The target is an EfeO-type cupredoxin-like domain-containing protein from Azospirillum.

Target sequence: MIQRPATLLTPSILAFTLLLAGCGAGTDLAQRPPPGYVGDVAARVSAVDWAQARPVTVQLDEFQFQPDRLAFERGTPYRLTLENRGTVAHTFTSEGFFKAIAVRRVTTAQGAVETPALVNLEIPAGQTDVVEFVPVEAGTYDLACHEPLHSSFGMTGTITVR

Starting minibinder: MKEKEIKLNVTREELIDLLKKHGFYDIEITKDSISAKADKGDNYIEYEFIVNKDGIYFKNIYEKPKEKKQ

Backbone model:
């Protein structure tokens, strides 16, 4: 007669899958550079004279970026002004370019936010965003509006960092 | 007030295929117009297009809250 109670160890696995709010096409500013982004952002931002930032303006409307070809020089500070002159929201989206720049500040209608990195920029109709950044990685990057169908209507471009 | 006409570089069939491929619903087609809706969180977006003999034109995009039924 042999009977032993089996001791069961119940593994308590709390799998917390956080997939939230930032999934929209909206503006998404990172608190820290995500994986694959350039590092040393604070050092790169502090190493340049922001009084010497070069102004660049891009106008958005239905359905274009104007200009749709942008060129930047590594190590130079820029002030990029994104003016939505259209009647609907548009995004300025370039995953490769966003990974290749050190961001100082993004200014929207809600105010200025110091941030090291961009994940996405949505510019509401009639509004303007300003991005201050230093390009770090040379390359050619695709630009598109990620609002539904806007890129299919021709809202695309190219960003070159030299 | 005269609105700027924005001609889209798509055929009628291409537009309908794009709308379906991107999950738009309530696609309404007349001789002179196309409209369709897509979800955006608690809202929907509605795209409106004009169909002319010489092509497809953008008319409007607007966003409205979804109806709550109970």
């Amino acid at each position: 007669m042999i009977q032993r109670p089996a001791t069961l160890l119940t593994p308590s696995i709390l799998a917390f899958t956080l997939l939230l709010a930032g999934c929209g096409a909206g503006t998404d500013l990172a608190q820290r550079p995500p994986p694959g982004y350039v590092g040393d952002v604070a050092a790169r931002v502090s190493a340049v004279d922001w009084a010497q930032a070069r102004p660049v303006t891009v106008q958005l409307d239905e359905f274009q970026f104007q200009p749709d070809r942008l060129a930047f020089e590594r190590g130079t500070p820029y002030r990029l002004t994104l003016e939505n002159r259209g009647t609907v929201a548009h995004t300025f989206t370039s995953e490769g370019f966003f990974k290749a720049i050190a961001v100082r500040r993004v200014t929207t209608a809600q105010g200025a936010v110091e941030t090291p990195a961009l994940v996405n920029l949505e510019i509401p109709a009639g509004q303007t965003d300003v991005v201050e950044f230093v390009p770090v990685e040379a390359g050619t990057y695709d630009l598109a509006c990620h609002e539904p169908l806007h890129s299919s209507f021709g809202m695309t471009g190219t960003i070159t960092v030299r | 007030m005269k609105e700027k006409e924005i001609k889209l570089n798509v055929t009628r069939e291409e537009l309908i295929d794009l709308l379906k491929k991107h999950g738009f619903y309530d696609i309404e087609i007349t001789k002179d117009s196309i409209s369709a809706k897509a979800d955006k969180g608690d809202n929907y977006i509605e795209y409106e297009f004009i169909v002319n003999k010489d092509g497809i034109y953008f008319k409007n995009i607007y966003e409205k809250p979804k109806e709550k039924k109970q």

All structures and binding changes here are computed predictions, and none has been confirmed by measurement.

Is L19F+K40F+F49L+I61F predicted to be a weaker or stronger partner for the target? In the starting binder, L19, F49 and I61 rest against target L149, F153 and V88 respectively, while K40 forms a salt bridge with target E122. Much weaker, the prediction says, with no reliable bound arrangement. Losing the charge pair may contribute, though the edits can't be separated. The start remains the running best.

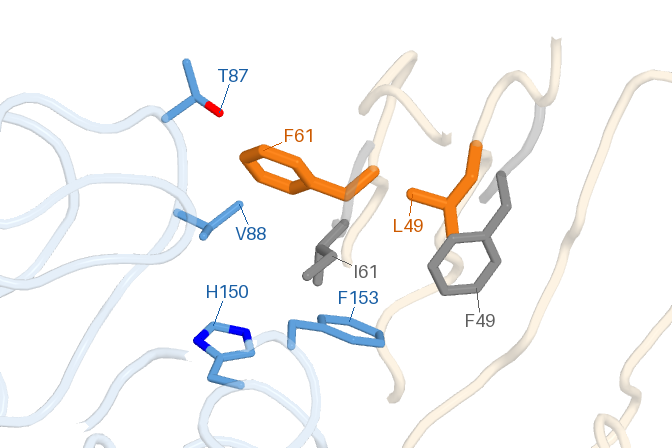
I61F and F49L overlaid on the earlier pose near target V88 and F153, with old side chains gray, new ones orange and target residues blue. Throughout, dashed lines are the polar contacts of just the one model drawn; the text counts only contacts that most of the models share.

Which is predicted to bind more strongly, L19M+I45L+I61L+Y62E or the running best? Binder L19 and I61 touch target L149 and V88, I45 grazes target P148, and Y62 has no steady contact. The variant is predicted to be stronger and becomes the running best. L45 now settles against target P148 and L61 keeps target V88, while M19 only brushes target L149 and binder L18 leaves it. A snugger nonpolar fit on the proline may explain the gain.

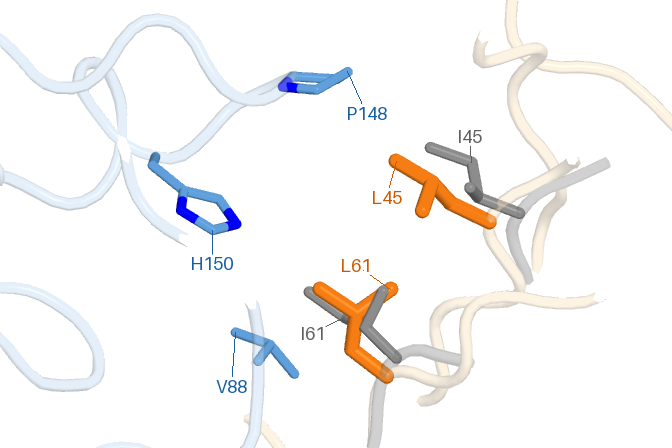
I61L and I45L beside target V88, P148 and H150.

Which way does predicted binding move with F24Q+F49E? Binder F24 covers target P148 and L149, and F49 meets target F153. Sharply downward in the model, which finds no convincing pose. Polar side chains are probably poor replacements for rings on this greasy patch.

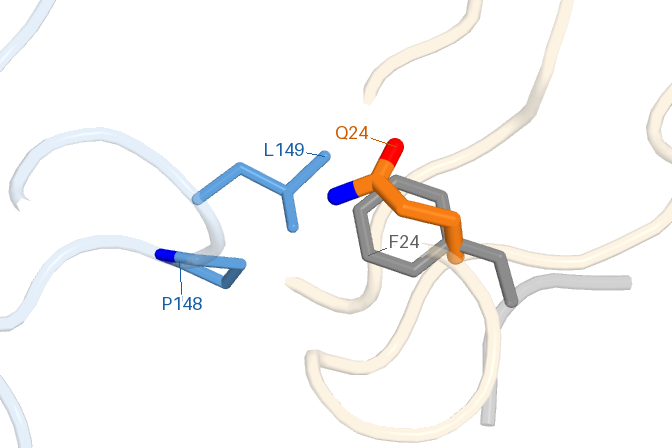
F24Q overlaid on the earlier pose beside target P148 and L149.

What does L8M+F58I do to computed affinity? Binder L8 touches target F63 and F153, and F58 also leans on F63. It lowers predicted affinity considerably. I58 still reaches target F63, but M8 keeps only F153, and extra contacts from binder Y47 and L61 don't compensate. Spanning both target rings from position 8 may matter.

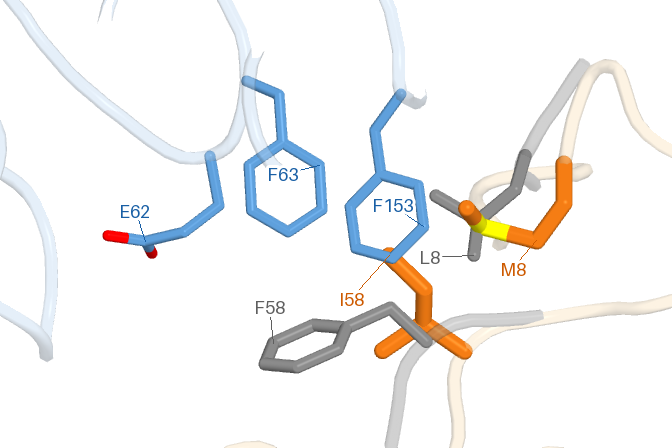
L8M and F58I beside target E62, F63 and F153.

Is V10D+L15F+M19L+Y47R predicted to strengthen or weaken binding? Binder V10 and M19 skim target S152 and L149, L15 touches target F153, and Y47 hydrogen-bonds to the backbone of target P148. It is predicted to weaken it greatly, leaving no dependable pose. New charges near a largely nonpolar surface are one plausible cause.

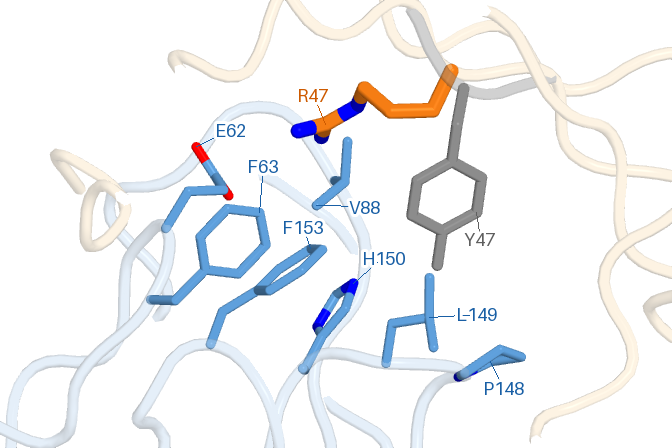
Y47R overlaid on the earlier pose near target F63, P148, H150 and F153.

Is I6G+L8M+L45R+F49Y modelled as a weaker or stronger partner? Binder I6 touches target E62, L8 spans target F63 and F153, L45 meets target P148, and F49 meets F153. A far weaker one is expected, and the binder can't be placed with confidence. Putting arginine where leucine lay on the proline could hurt, as could any of the other edits.

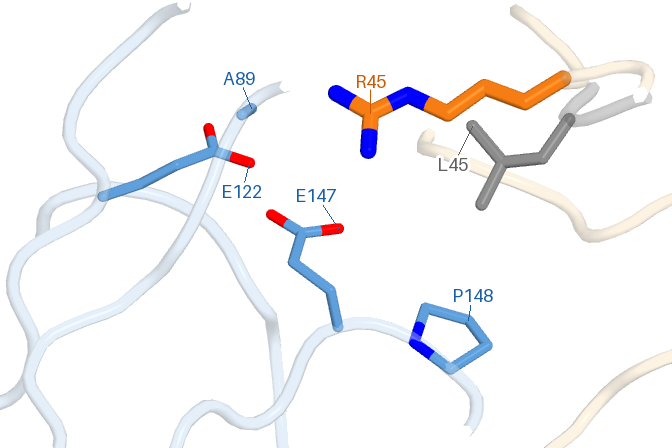
L45R overlaid on the earlier pose near target E122, E147 and P148.

How does F24E+Y47R rank against the running best? Binder F24 lies over target P148 and L149, and Y47 bonds to the P148 backbone. The running best is predicted to bind far more strongly. The variant has no trustworthy pose, presumably because charged side chains replace the aromatic grip around that proline.

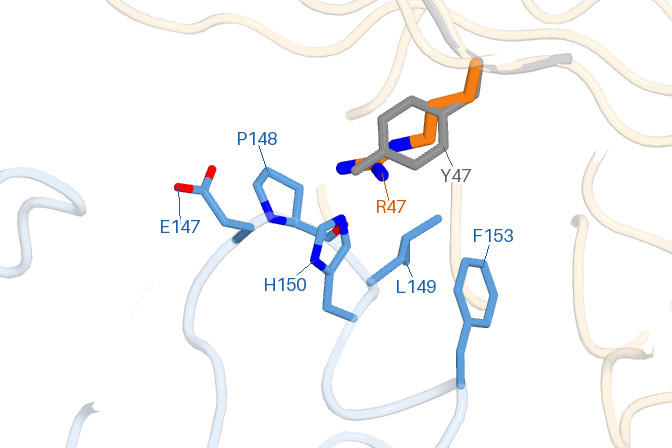
Y47R overlaid on the earlier pose near target E147, P148 and H150.

Where does modelled binding go with I6Y+F24H? Both sit in binder loops, I6 against target E62 and F24 against target P148 and L149. Predicted binding falls steeply, and no clear pose emerges. Histidine keeps a ring but may be too polar here, and the bulkier tyrosine could share the blame.

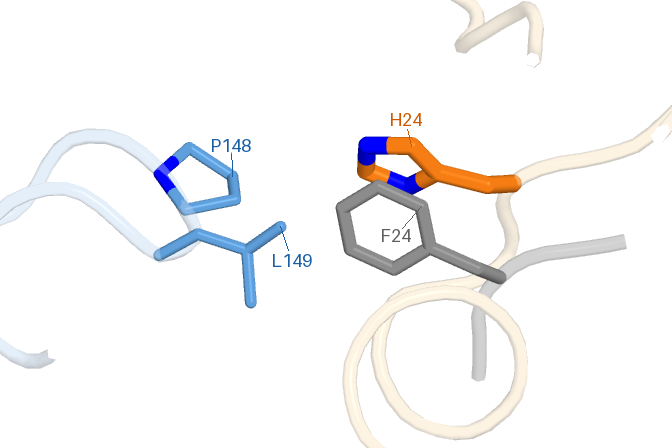
F24H beside target P148 and L149.

How does L18R+K40R affect predicted affinity? L18, on the binder's helix, touches target S152, while K40 pairs with target E122 and E147. Computed affinity drops a long way. R40 keeps those salt bridges, but R18 only grazes target L149 and S152, and binder I6, L8 and L45 lose target E62, F63 and P148 respectively. Charge pairing apparently can't make up for looser packing.

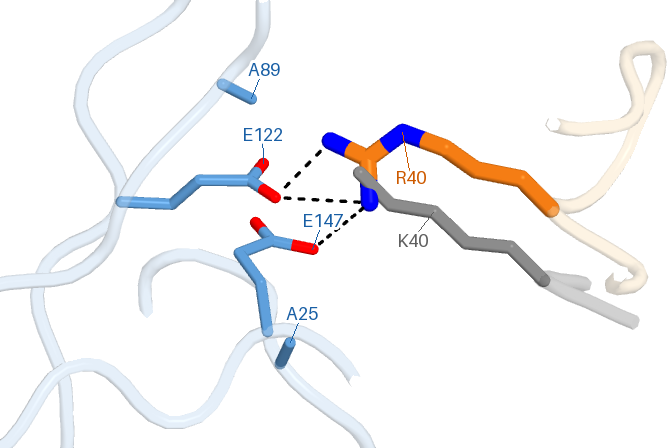
K40R beside target A89, E122 and E147.

Is L18G+F24H expected to strengthen or weaken binding? Binder L18 rests on target S152, and F24 on target P148 and L149. It is predicted to weaken it severely, with no settled pose. Glycine removes a side chain and may destabilize the helix, while histidine again makes position 24 more polar.

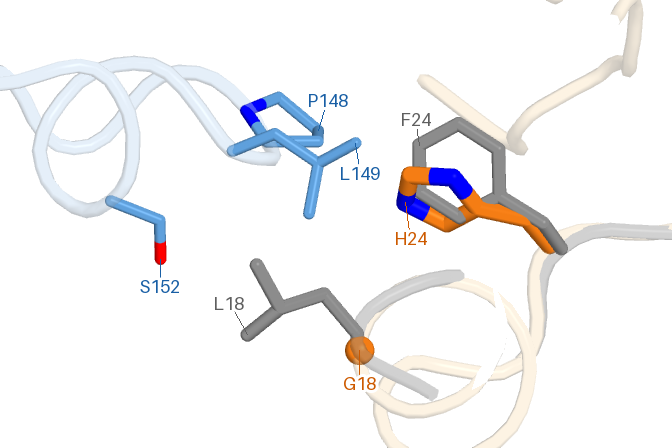
F24H and L18G overlaid on the earlier pose near target P148, L149 and S152.

Is V10S+M19F predicted to be a weaker or stronger partner? Binder V10 and M19 make only glancing contact with target S152 and L149. Much weaker, according to the model, which can't position it reliably. Such light contacts don't explain so large a loss, though the binder's own fold may be disturbed.

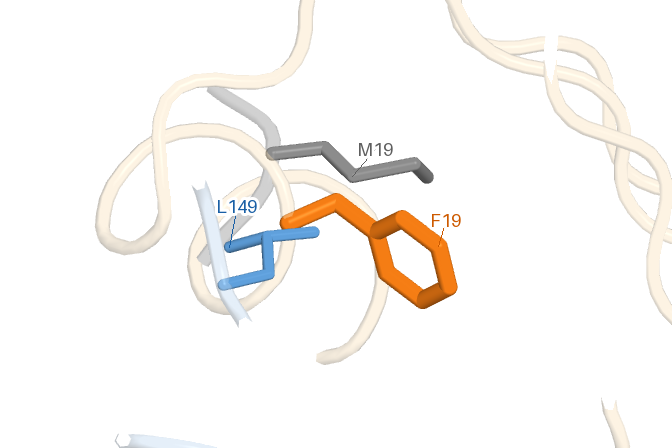
M19F overlaid on the earlier pose beside target L149.

Which is expected to hold the target better, L8M+L18V+F24Q+F58M or the running best? Binder L8 touches target F63 and F153, L18 target S152, F24 target P148 and L149, and F58 target F63. The running best, by a wide predicted margin. The variant lacks a credible pose, like the other designs with a polar residue at 24, although none isolates that edit.

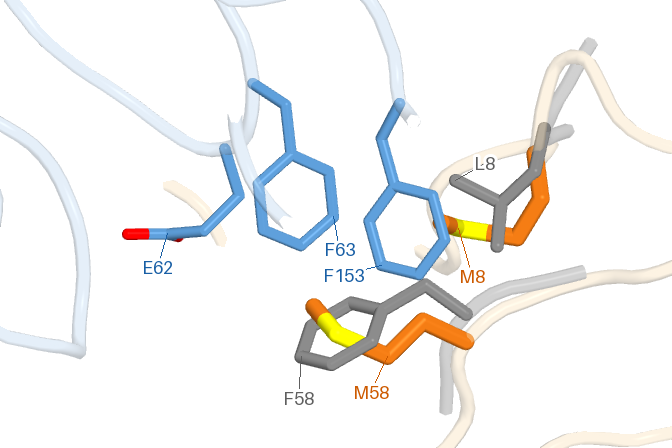
L8M and F58M overlaid on the earlier pose near target E62, F63 and F153.

In which direction does L8F+Y47W move computed binding? Binder L8 spans target F63 and F153, and Y47 bonds to the backbone of target P148. Far downward, by prediction. F8 keeps both rings, and W47 lies against target F63, L149, H150 and F153, but the hydrogen bond is gone and binder I6 loses target E62. Broader contact seems not to replace a well-placed hydroxyl.

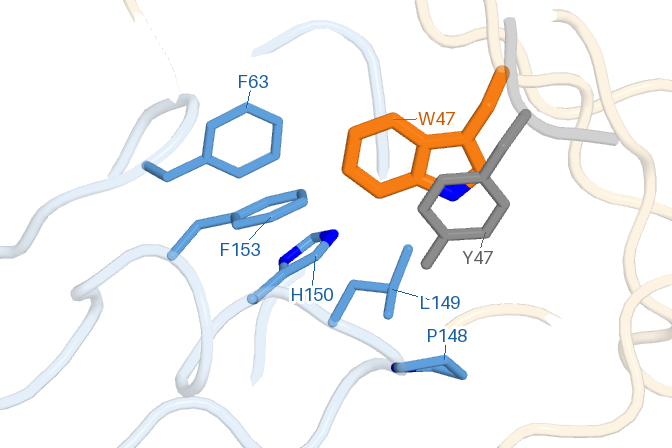
Y47W among target F63, P148, L149, H150 and F153.

What happens to predicted affinity with V10I+M19F+F58I+L61I? Binder V10 and M19 brush target S152 and L149, while F58 and L61 press on target F63 and V88. Modelled affinity plunges, and the pose is uncertain. Every edit stays hydrophobic, so shape is the likelier problem, perhaps the bulky ring at 19 again.

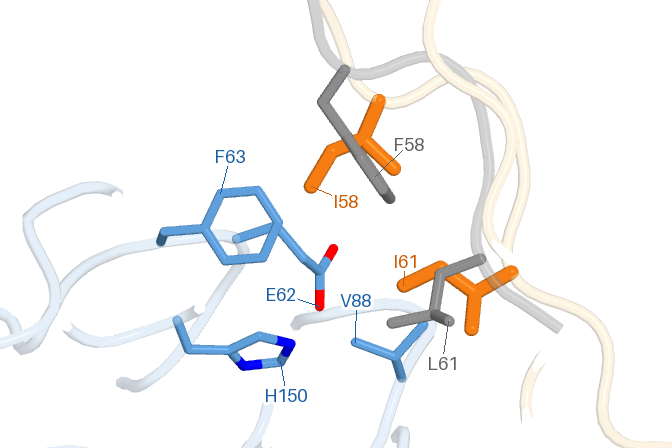
F58I and L61I overlaid on the earlier pose near target F63 and V88.

Is I6F+Y47W expected to strengthen or weaken binding? Binder I6 sits against target E62, and Y47 holds the backbone of target P148. It is expected to weaken it greatly. The binder shifts, F6 hardly reaches target E62, and L45 leaves P148. W47 again trades the hydrogen bond for contact with target F63, L149, H150 and F153, suggesting that tyrosine suits this spot better.

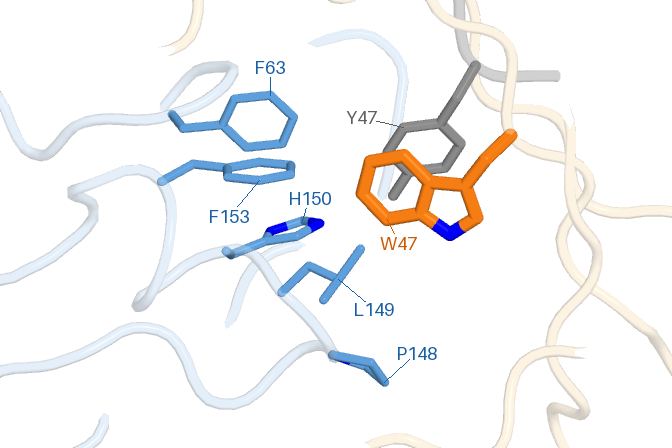
Y47W with target F63, P148, L149, H150 and F153.

Is H22N+F58V predicted to be a weaker or stronger partner? H22, on the binder's helix, touches target L149, and F58, on a strand, touches target F63. Stronger, the model says, and it becomes the running best. N22 and V58 keep those partners, while the pose shifts and binder I6 and L61 also reach F63. The smaller valine may let its neighbors close in, but N22 could contribute, and designs that shrank F58 to isoleucine or methionine alongside other edits fared badly.

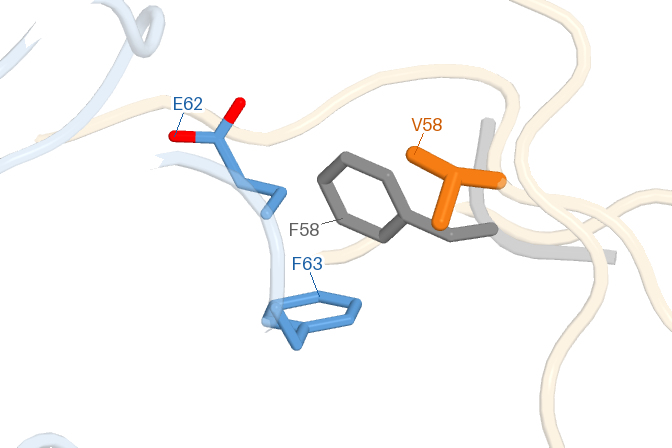
F58V beside target E62 and F63.

Which is expected to bind more tightly, E3P+F49I or the running best? Binder E3 has no lasting target contact, and F49 rests on target F153. The running best is predicted to be tighter. Neither new residue holds the target, and binder Y47 loses a hydrogen bond to target H150. Binder L18, A38 and Y47 pick up target L149, P148 and F153 respectively, apparently too little to replace the missing ring.

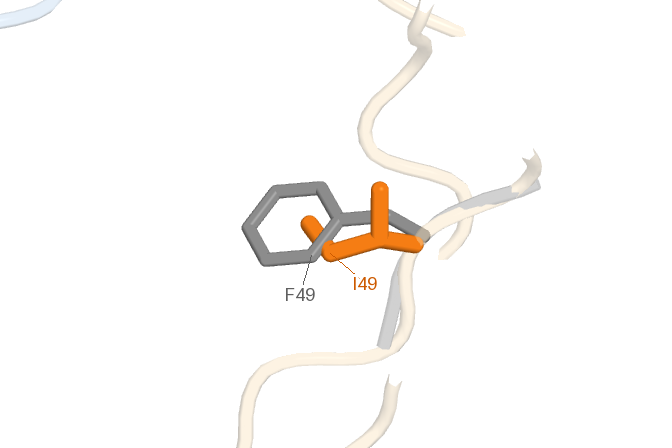
F49I, with the old binder overlaid on the new pose.

Which way does F49I+D54K take modelled binding? Binder F49 touches target F153, while D54 sits in a loop without steady target contact. Downward, by prediction. Neither I49 nor K54 engages the target. Binder L18, A38 and Y47 make the same gains as in the previous design, and L18 loses target S152. With F49I common to both losses, isoleucine is probably too short to reach F153.

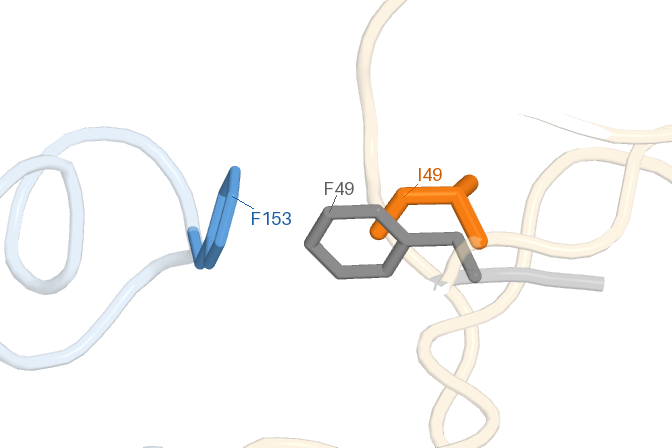
F49I beside target F153.

The best design overall carries L19M+H22N+I45L+F58V+I61L+Y62E. It is predicted to bind far better than the start, with a confidently modelled interface.

Final sequence: MKEKEIKLNVTREELIDLMKKNGFYDIEITKDSISAKADKGDNYLEYEFIVNKDGIYVKNLEEKPKEKKQ

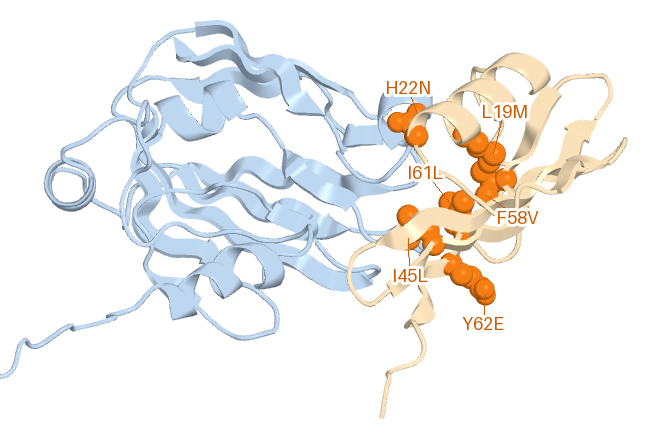
The final complex, with the target pale blue, the binder pale orange and side chains that differ from the start as orange spheres.

The predictions favor a binder that fits closely over target F63, P148, L149 and F153. Binder F24 and L45 cover the proline, with F24 and N22 meeting L149. Binder L8, N9, L15 and F49 surround F153, and the case for a ring at 49 is the clearest. Around target F63, the favored side chains are aliphatic: binder I6, L8, V58 and L61. The polar anchors are binder Y47, hydrogen-bonded to target H150 and the P148 backbone, and a positive charge at 40 facing target E122 and E147.

The predictions disfavor polar residues at binder position 24, charges at 45, 47 or 49, tryptophan at 47, isoleucine at 49, aromatic rings at 6 or 19, and replacing the leucines at 8 or 18. Since edits always came in groups, each preference is an inference from the combinations tried.